Target, a mycobacterial ESX-1 secretion-associated protein: MSKSLHLDTDEWNNHAAWWDSEADAARERLHVDDDTITEAKGAFGRLGSSSIGQEYAAALKARSEAGDRFSAFASGVASHIRRDLQSYSDTEDANSKALST

Starting design, a 64-residue minibinder: MSKESAELLVQHVLKYAKETGDGNPKEVAEEVIEILKEINPKVAEEFEEIVNDPGIFKELLESV

Folding the sequences together gives this model.
Amino acid sequence: MSKSLHLDTDEWNNHAAWWDSEADAARERLHVDDDTITEAKGAFGRLGSSSIGQEYAAALKARSEAGDRFSAFASGVASHIRRDLQSYSDTEDANSKALST
Amino acid sequence: MSKESAELLVQHVLKYAKETGDGNPKEVAEEVIEILKEINPKVAEEFEEIVNDPGIFKELLESV
């Protein structure tokens, strides 16, 4: 069952914007530049060469990469929603013209 | 967010995963949920309820 008739245009635009916002949030909250990782690694040892410092740096890098992948995915979802909305609108316009007399 | 809106957001993930062709749509949705736990934990919980409900999830997957 579908309830899309009343919500399709505004709701889909809101959903696309929501995914873009989550993409931005993931990059902001999870992305860590390499220089920052190096600086944080040093917090566990003066040279940053300790086993714990290296494991911490690897975890930060993995988290940063996961955030970057999510951000790209979320932006892709948003782009697909907008593409589908445009295709739907074009079909509705064509159907409306075809029914006109 | 409403349950209906959360279902539509999950449906968009499944549709995008299917169209881009790189993996199991459920696994993709689970990866999305893991990141959302970090940045939007309330929505992550709502998505998780949808993905883990076999009836709802099957219906969403068949709709895309």

The site is a helical surface of the target, where W18, W19, F70 and F73 lie among polar residues such as H15, E22, H80 and D84. The binder meets it mainly with its first two helices. All structures and outcomes here come from comparing computer predictions, not from measurement.

Each trial makes replacements in the binder's best version so far, called the parent sequence.

## Trial 1: positions 38 and 39

What does E38→L/I39→L do in helix 2? Predicted affinity stays about level, so the parent sequence stands. L38 gives up glutamate's salt bridge to target R63 but still touches target L30. L39 shifts from target E22 toward L30, and both leucines form backbone hydrogen bonds to target R29. Binder N40 loses its hydrogen bond to E22, so gains and losses may cancel.

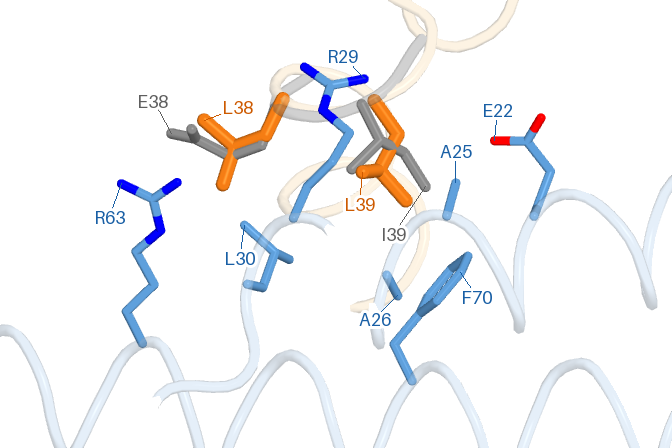
E38→L/I39→L near target R29, L30 and R63, with old side chains gray, new ones orange and target residues blue. Throughout, dashed lines are the polar contacts of just the one model drawn; the text counts only contacts that most of the models share.

## Trial 2: positions 13 and 40

How does V13→I/N40→R fare? It is a poorer predicted binder and is set aside. In helix 1, I13 touches target W19 and F73 just as valine does. In the loop, R40 trades a hydrogen bond to target E22 for a salt bridge, while binder I35 and I39 lose some packing. The extra bulk may disturb the fit.

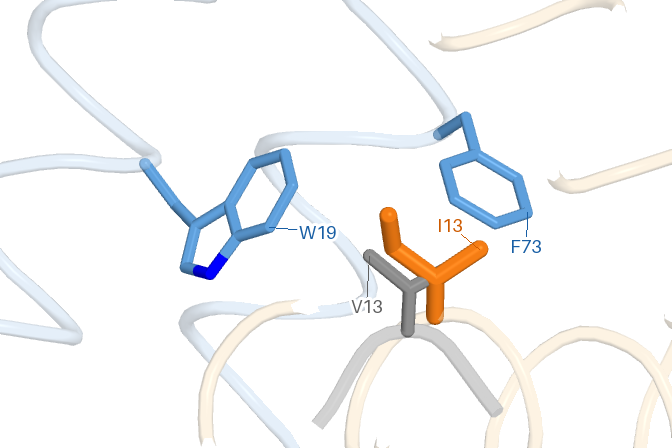
V13→I beside target W19 and F73.

## Trial 3: positions 4 and 36

What follows from E4→W/L36→W? Predicted affinity falls sharply, and neither is kept. Previously without a steady partner, position 4 now reaches target N14, H15 and W18. In helix 2, W36 adds target W19 and E22 to leucine's W18 and F70. However, binder S5, V32 and I35 all lose contacts, suggesting that the large rings displace their neighbors.

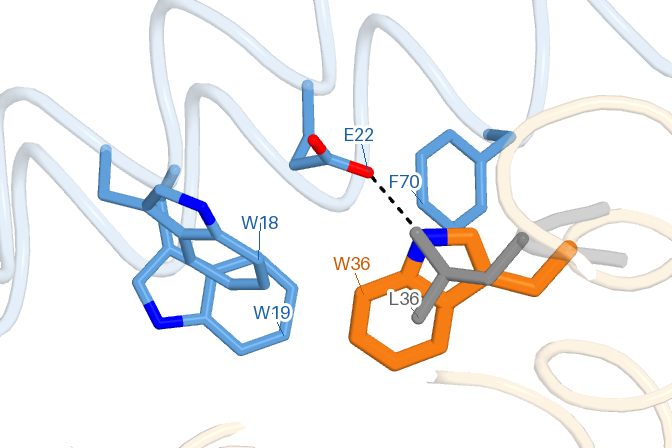
L36→W among target W18, W19, E22 and F70.

## Trial 4: positions 19 and 32

What is the effect of E19→R/V32→L? The modelled interaction gets weaker, leaving the parent sequence in place. R19, in helix 1, gains a salt bridge to target D84 but drops the hydrogen bond to target H80. L32, in helix 2, keeps valine's partners, target W19, F70 and F73, while binder I35 leaves target L30. Either replacement could be responsible.

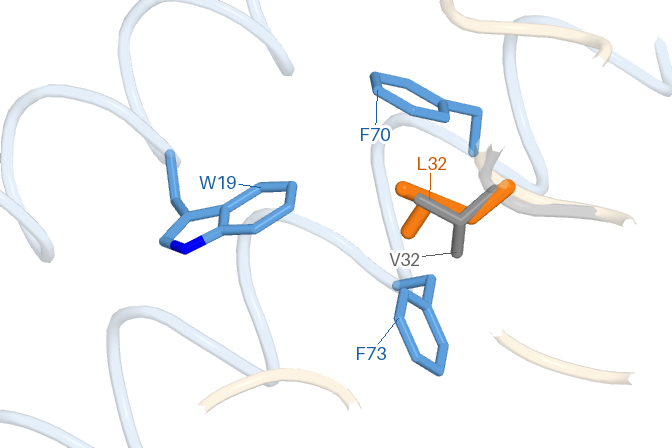
V32→L against target W19, F70 and F73.

## Trial 5: positions 16 and 39

Where does Y16→W/I39→M lead? This pair is predicted to diminish binding greatly and is dropped. In the parent sequence, Y16 lies along target F73, G76, V77 and H80, while I39 nestles among target E22, A25, A26, R29 and F70. The variant cannot be placed reliably, so whether the wider ring or the flexible methionine matters more is unknown.

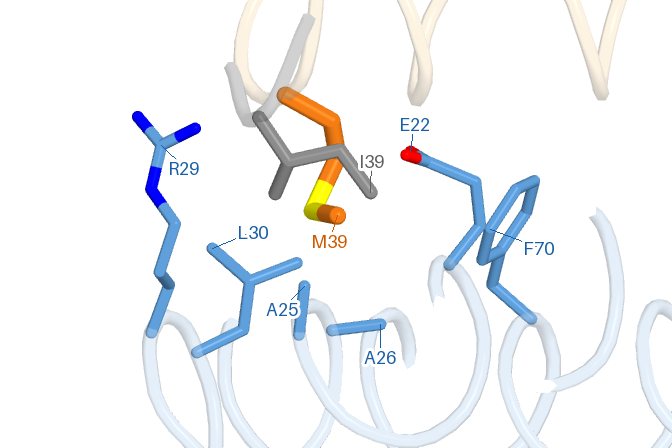
I39→M with target A26, R29, L30 and F70.

## Trial 6: positions 36 and 59

How does L36→F/E59→Q compare? Predicted binding is essentially unchanged, and the parent sequence stays. F36 keeps target W18 and F70 and adds W19 and E22, but binder V32, I35 and I39 each give up some packing. Position 59, in helix 4, has no steady target contact either way. Phenylalanine seems merely to redistribute the packing.

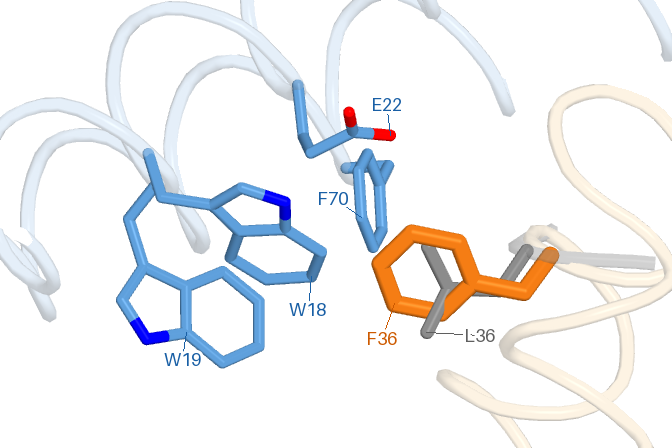
L36→F beside target W18, W19, E22 and F70.

## Trial 7: positions 16 and 36

What happens with Y16→L/L36→A? The design is far less likely to bind, by the model, and is discarded. No dependable complex emerges. Leucine lacks the flat ring that tyrosine lays against target F73 and H80, and alanine is probably too short to span target W18 and F70. Both may leave gaps.

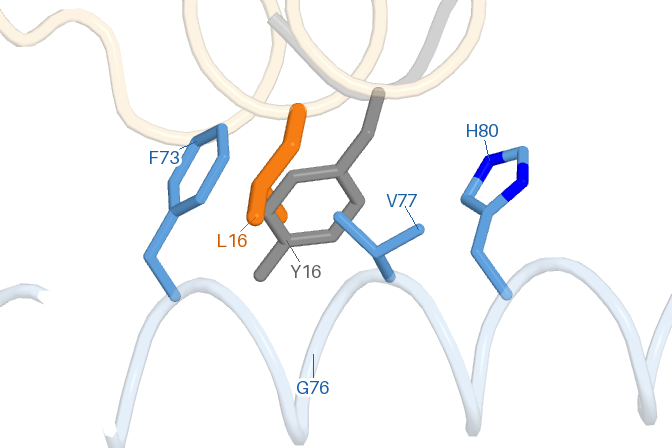
Y16→L with target F73, G76, V77 and H80.

## Trial 8: positions 32 and 40

What comes of V32→L/N40→D? Predicted affinity falls, so neither carries forward. L32 again keeps valine's aromatic partners. D40 puts a negative charge beside target E22, where neutral asparagine makes a hydrogen bond, and repulsion is a plausible cost. Binder I35 and I39 also lose some packing.

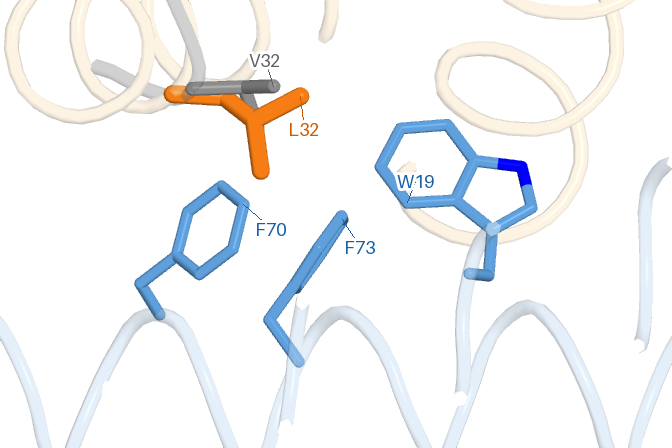
V32→L near target W19, F70 and F73.

## Trial 9: positions 13 and 32

And V13→W/V32→W? The result is a poorer predicted binder, which is not retained. W13 keeps target W19 and F73, but W32 moves from W19 toward target R69. Binder A17 now touches F73, while binder V28 leaves it and I35 leaves target L30. The rings appear to rearrange a patch that valines already fill.

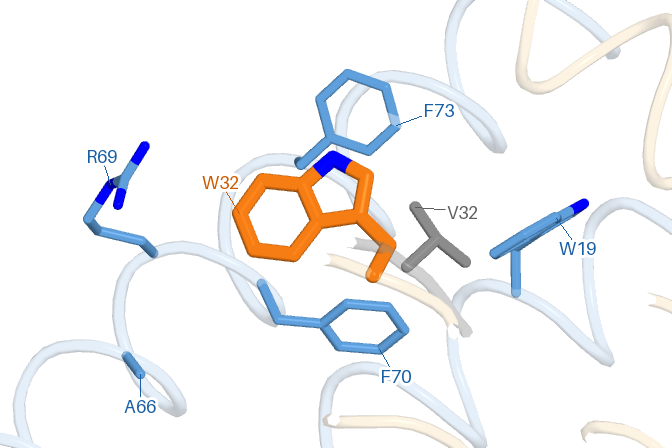
V32→W among target W19, R69, F70 and F73.

## Trial 10: positions 36 and 40

What does L36→K/N40→L bring? The modelled interaction gets much weaker, and the parent sequence holds. The binder's placement is too uncertain to read new contacts. Lysine would bring a charge into the nonpolar space by target W18 and F70, and leucine cannot replace asparagine's side-chain hydrogen bond to target E22.

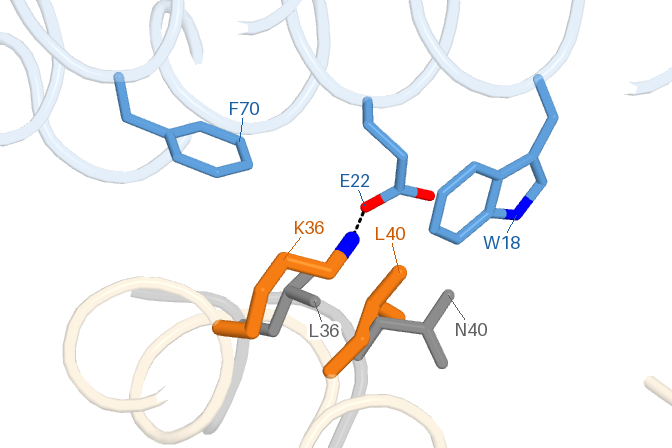
L36→K/N40→L with target W18, E22 and F70.

## Trial 11: positions 9 and 35

How does L9→H/I35→V fare? It is a better predicted binder and becomes the parent sequence. In helix 1, H9 keeps leucine's packing against target H15, W18 and W19 and adds a hydrogen bond to W19. In helix 2, the shorter V35 retains target A66 and F70 but releases L30; binder E38 and I39 also shed some packing. A ring that both packs and hydrogen-bonds may explain the gain, though neither replacement is tried alone.

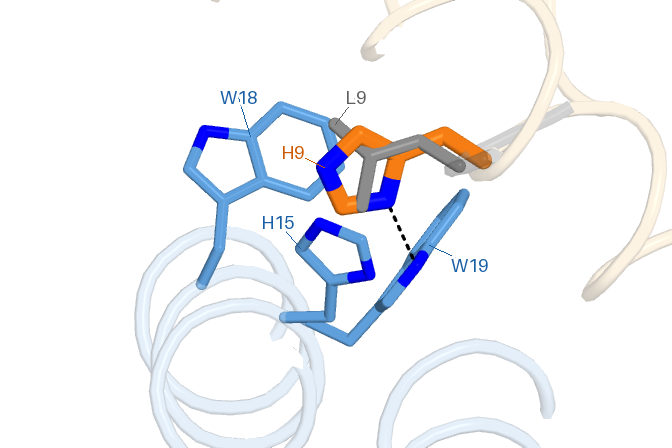
L9→H beside target H15, W18 and W19.

## Trial 12: positions 16 and 47

What is the effect of Y16→F/F47→Y? Predicted affinity drops steeply, so both are left behind. F16, lacking the hydroxyl, keeps tyrosine's partners. Y47, gaining one in helix 3, still touches target W18 and W19. Binder H9 loses packing with W19 and bonds to target H15, which binder H12 leaves. These shifts do not clearly explain so large a fall.

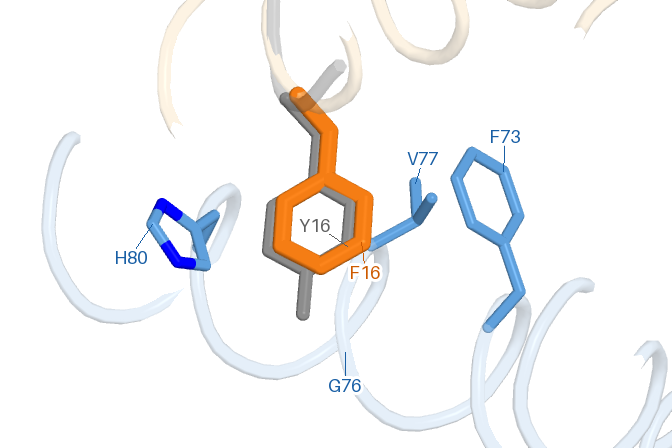
Y16→F along target F73, G76, V77 and H80.

## Trial 13: positions 19 and 47

What follows from E19→R/F47→N? This pair is predicted to diminish binding severely and is set aside. R19 keeps the hydrogen bond to target H80 and adds a salt bridge to D84. Small, polar N47 abandons target W18 and W19, and binder H9 and H12 lose hydrogen bonds. Uncovering the tryptophans may outweigh the new charge pair.

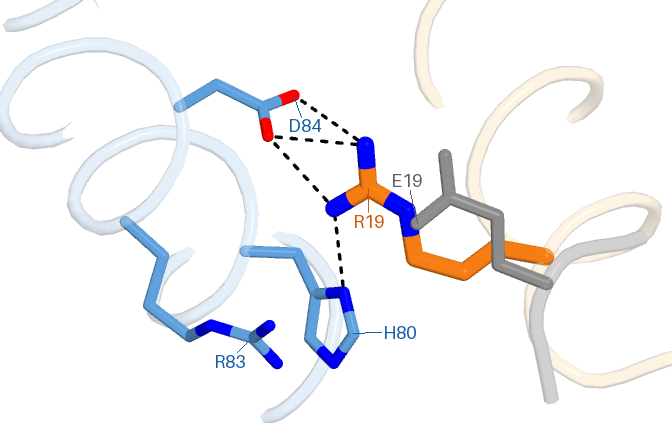
E19→R near target H80, R83 and D84.

## Trial 14: positions 5 and 32

Where does S5→Y/V32→Y lead? The variant is a far poorer predicted binder and is not kept. Y5, in helix 1, rests against target H15, which serine only grazes, but binder H12 loses its hold there. Y32 turns from target W19 toward R69, as tryptophan does, and binder N40 loses its bond to target E22. Crowding is a likely cause.

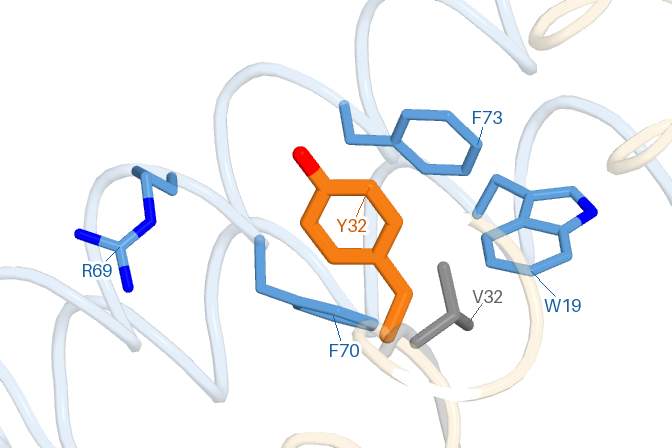
V32→Y among target W19, R69, F70 and F73.

## Trial 15: positions 36 and 47

What happens with L36→F/F47→W? The modelled interaction gets weaker, and the parent sequence remains. F36 extends from target F70 to W18, W19 and E22, while W47 loses W18. Binder V32 and V35 lose packing, and binder E31 loses its salt bridge to target R69. Since F36 is tolerated in trial 6, suspicion falls on W47 or on the two rings together.

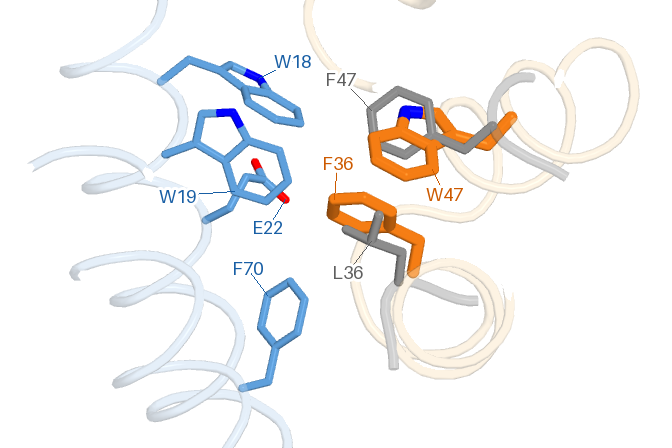
L36→F/F47→W around target W18, W19, E22 and F70.

## Trial 16: positions 15 and 38

What does K15→S/E38→I do? It is predicted to boost binding, and both replacements carry forward. In helix 1, S15 exchanges lysine's salt bridge to target D84 and packing on H80 for a hydrogen bond to H80. I38 gives up the salt bridge to target R63, keeps the backbone bond to R29 and packs against L30. Binder L8 gains target W12, and binder E19 pairs with target R83. These contacts may be worth more than the lost charge pairs.

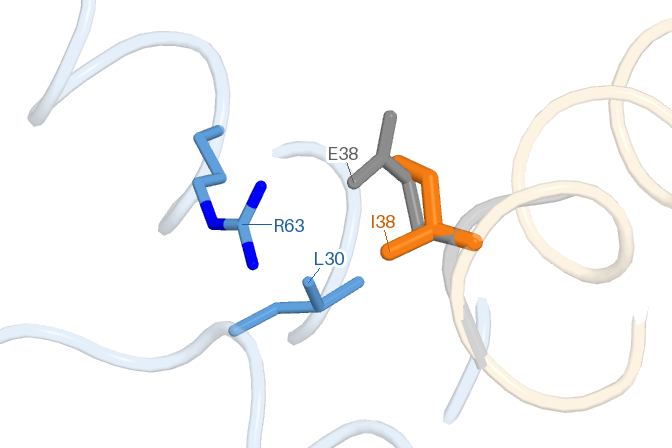
E38→I beside target L30 and R63.

## The resulting design

The best design carries L9→H/K15→S/I35→V/E38→I. It is a far better predicted binder than the start, with a confidently modelled interface.

Final sequence: MSKESAELHVQHVLSYAKETGDGNPKEVAEEVIEVLKIINPKVAEEFEEIVNDPGIFKELLESV

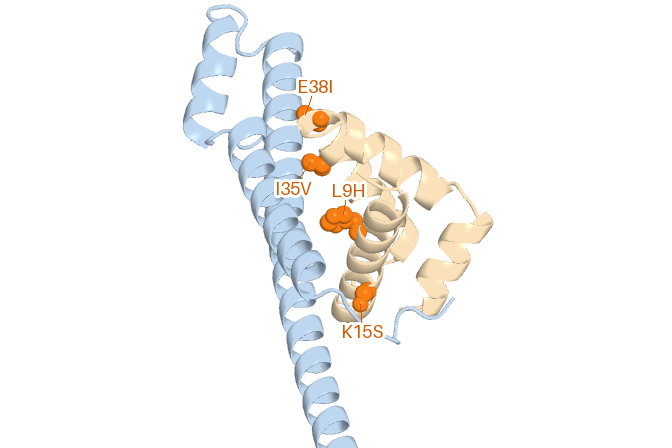
The whole final complex, with the target pale blue, the binder pale orange and side chains that differ from the start as orange spheres.

## What the target wants

The predictions favor close, uncrowded packing over target W18, W19, F70 and F73. On the binder, that means compact valines at 13 and 32, leucine or possibly phenylalanine at 36, and phenylalanine at 47. They also favor tyrosine at 16, along the target stretch from F73 to H80, and branched nonpolar residues at 35, 38 and 39, facing target F70 and L30.

Around this core, the model prefers hydrogen-bonding side chains: histidines at binder 9 and 12 for target W19 and H15, serine at 15 and glutamate at 19 for target H80, and asparagine at 40 for target E22.

Predicted affinity falls in every variant that enlarges binder 13 or 32, replaces 16, 40 or 47, or puts tryptophan, alanine or lysine at 36. Because replacements come in pairs, these are cautions rather than individual verdicts. Adding a salt bridge or a larger ring does not ensure a predicted gain, so the predictions favor keeping the neighboring contacts intact over simply adding more.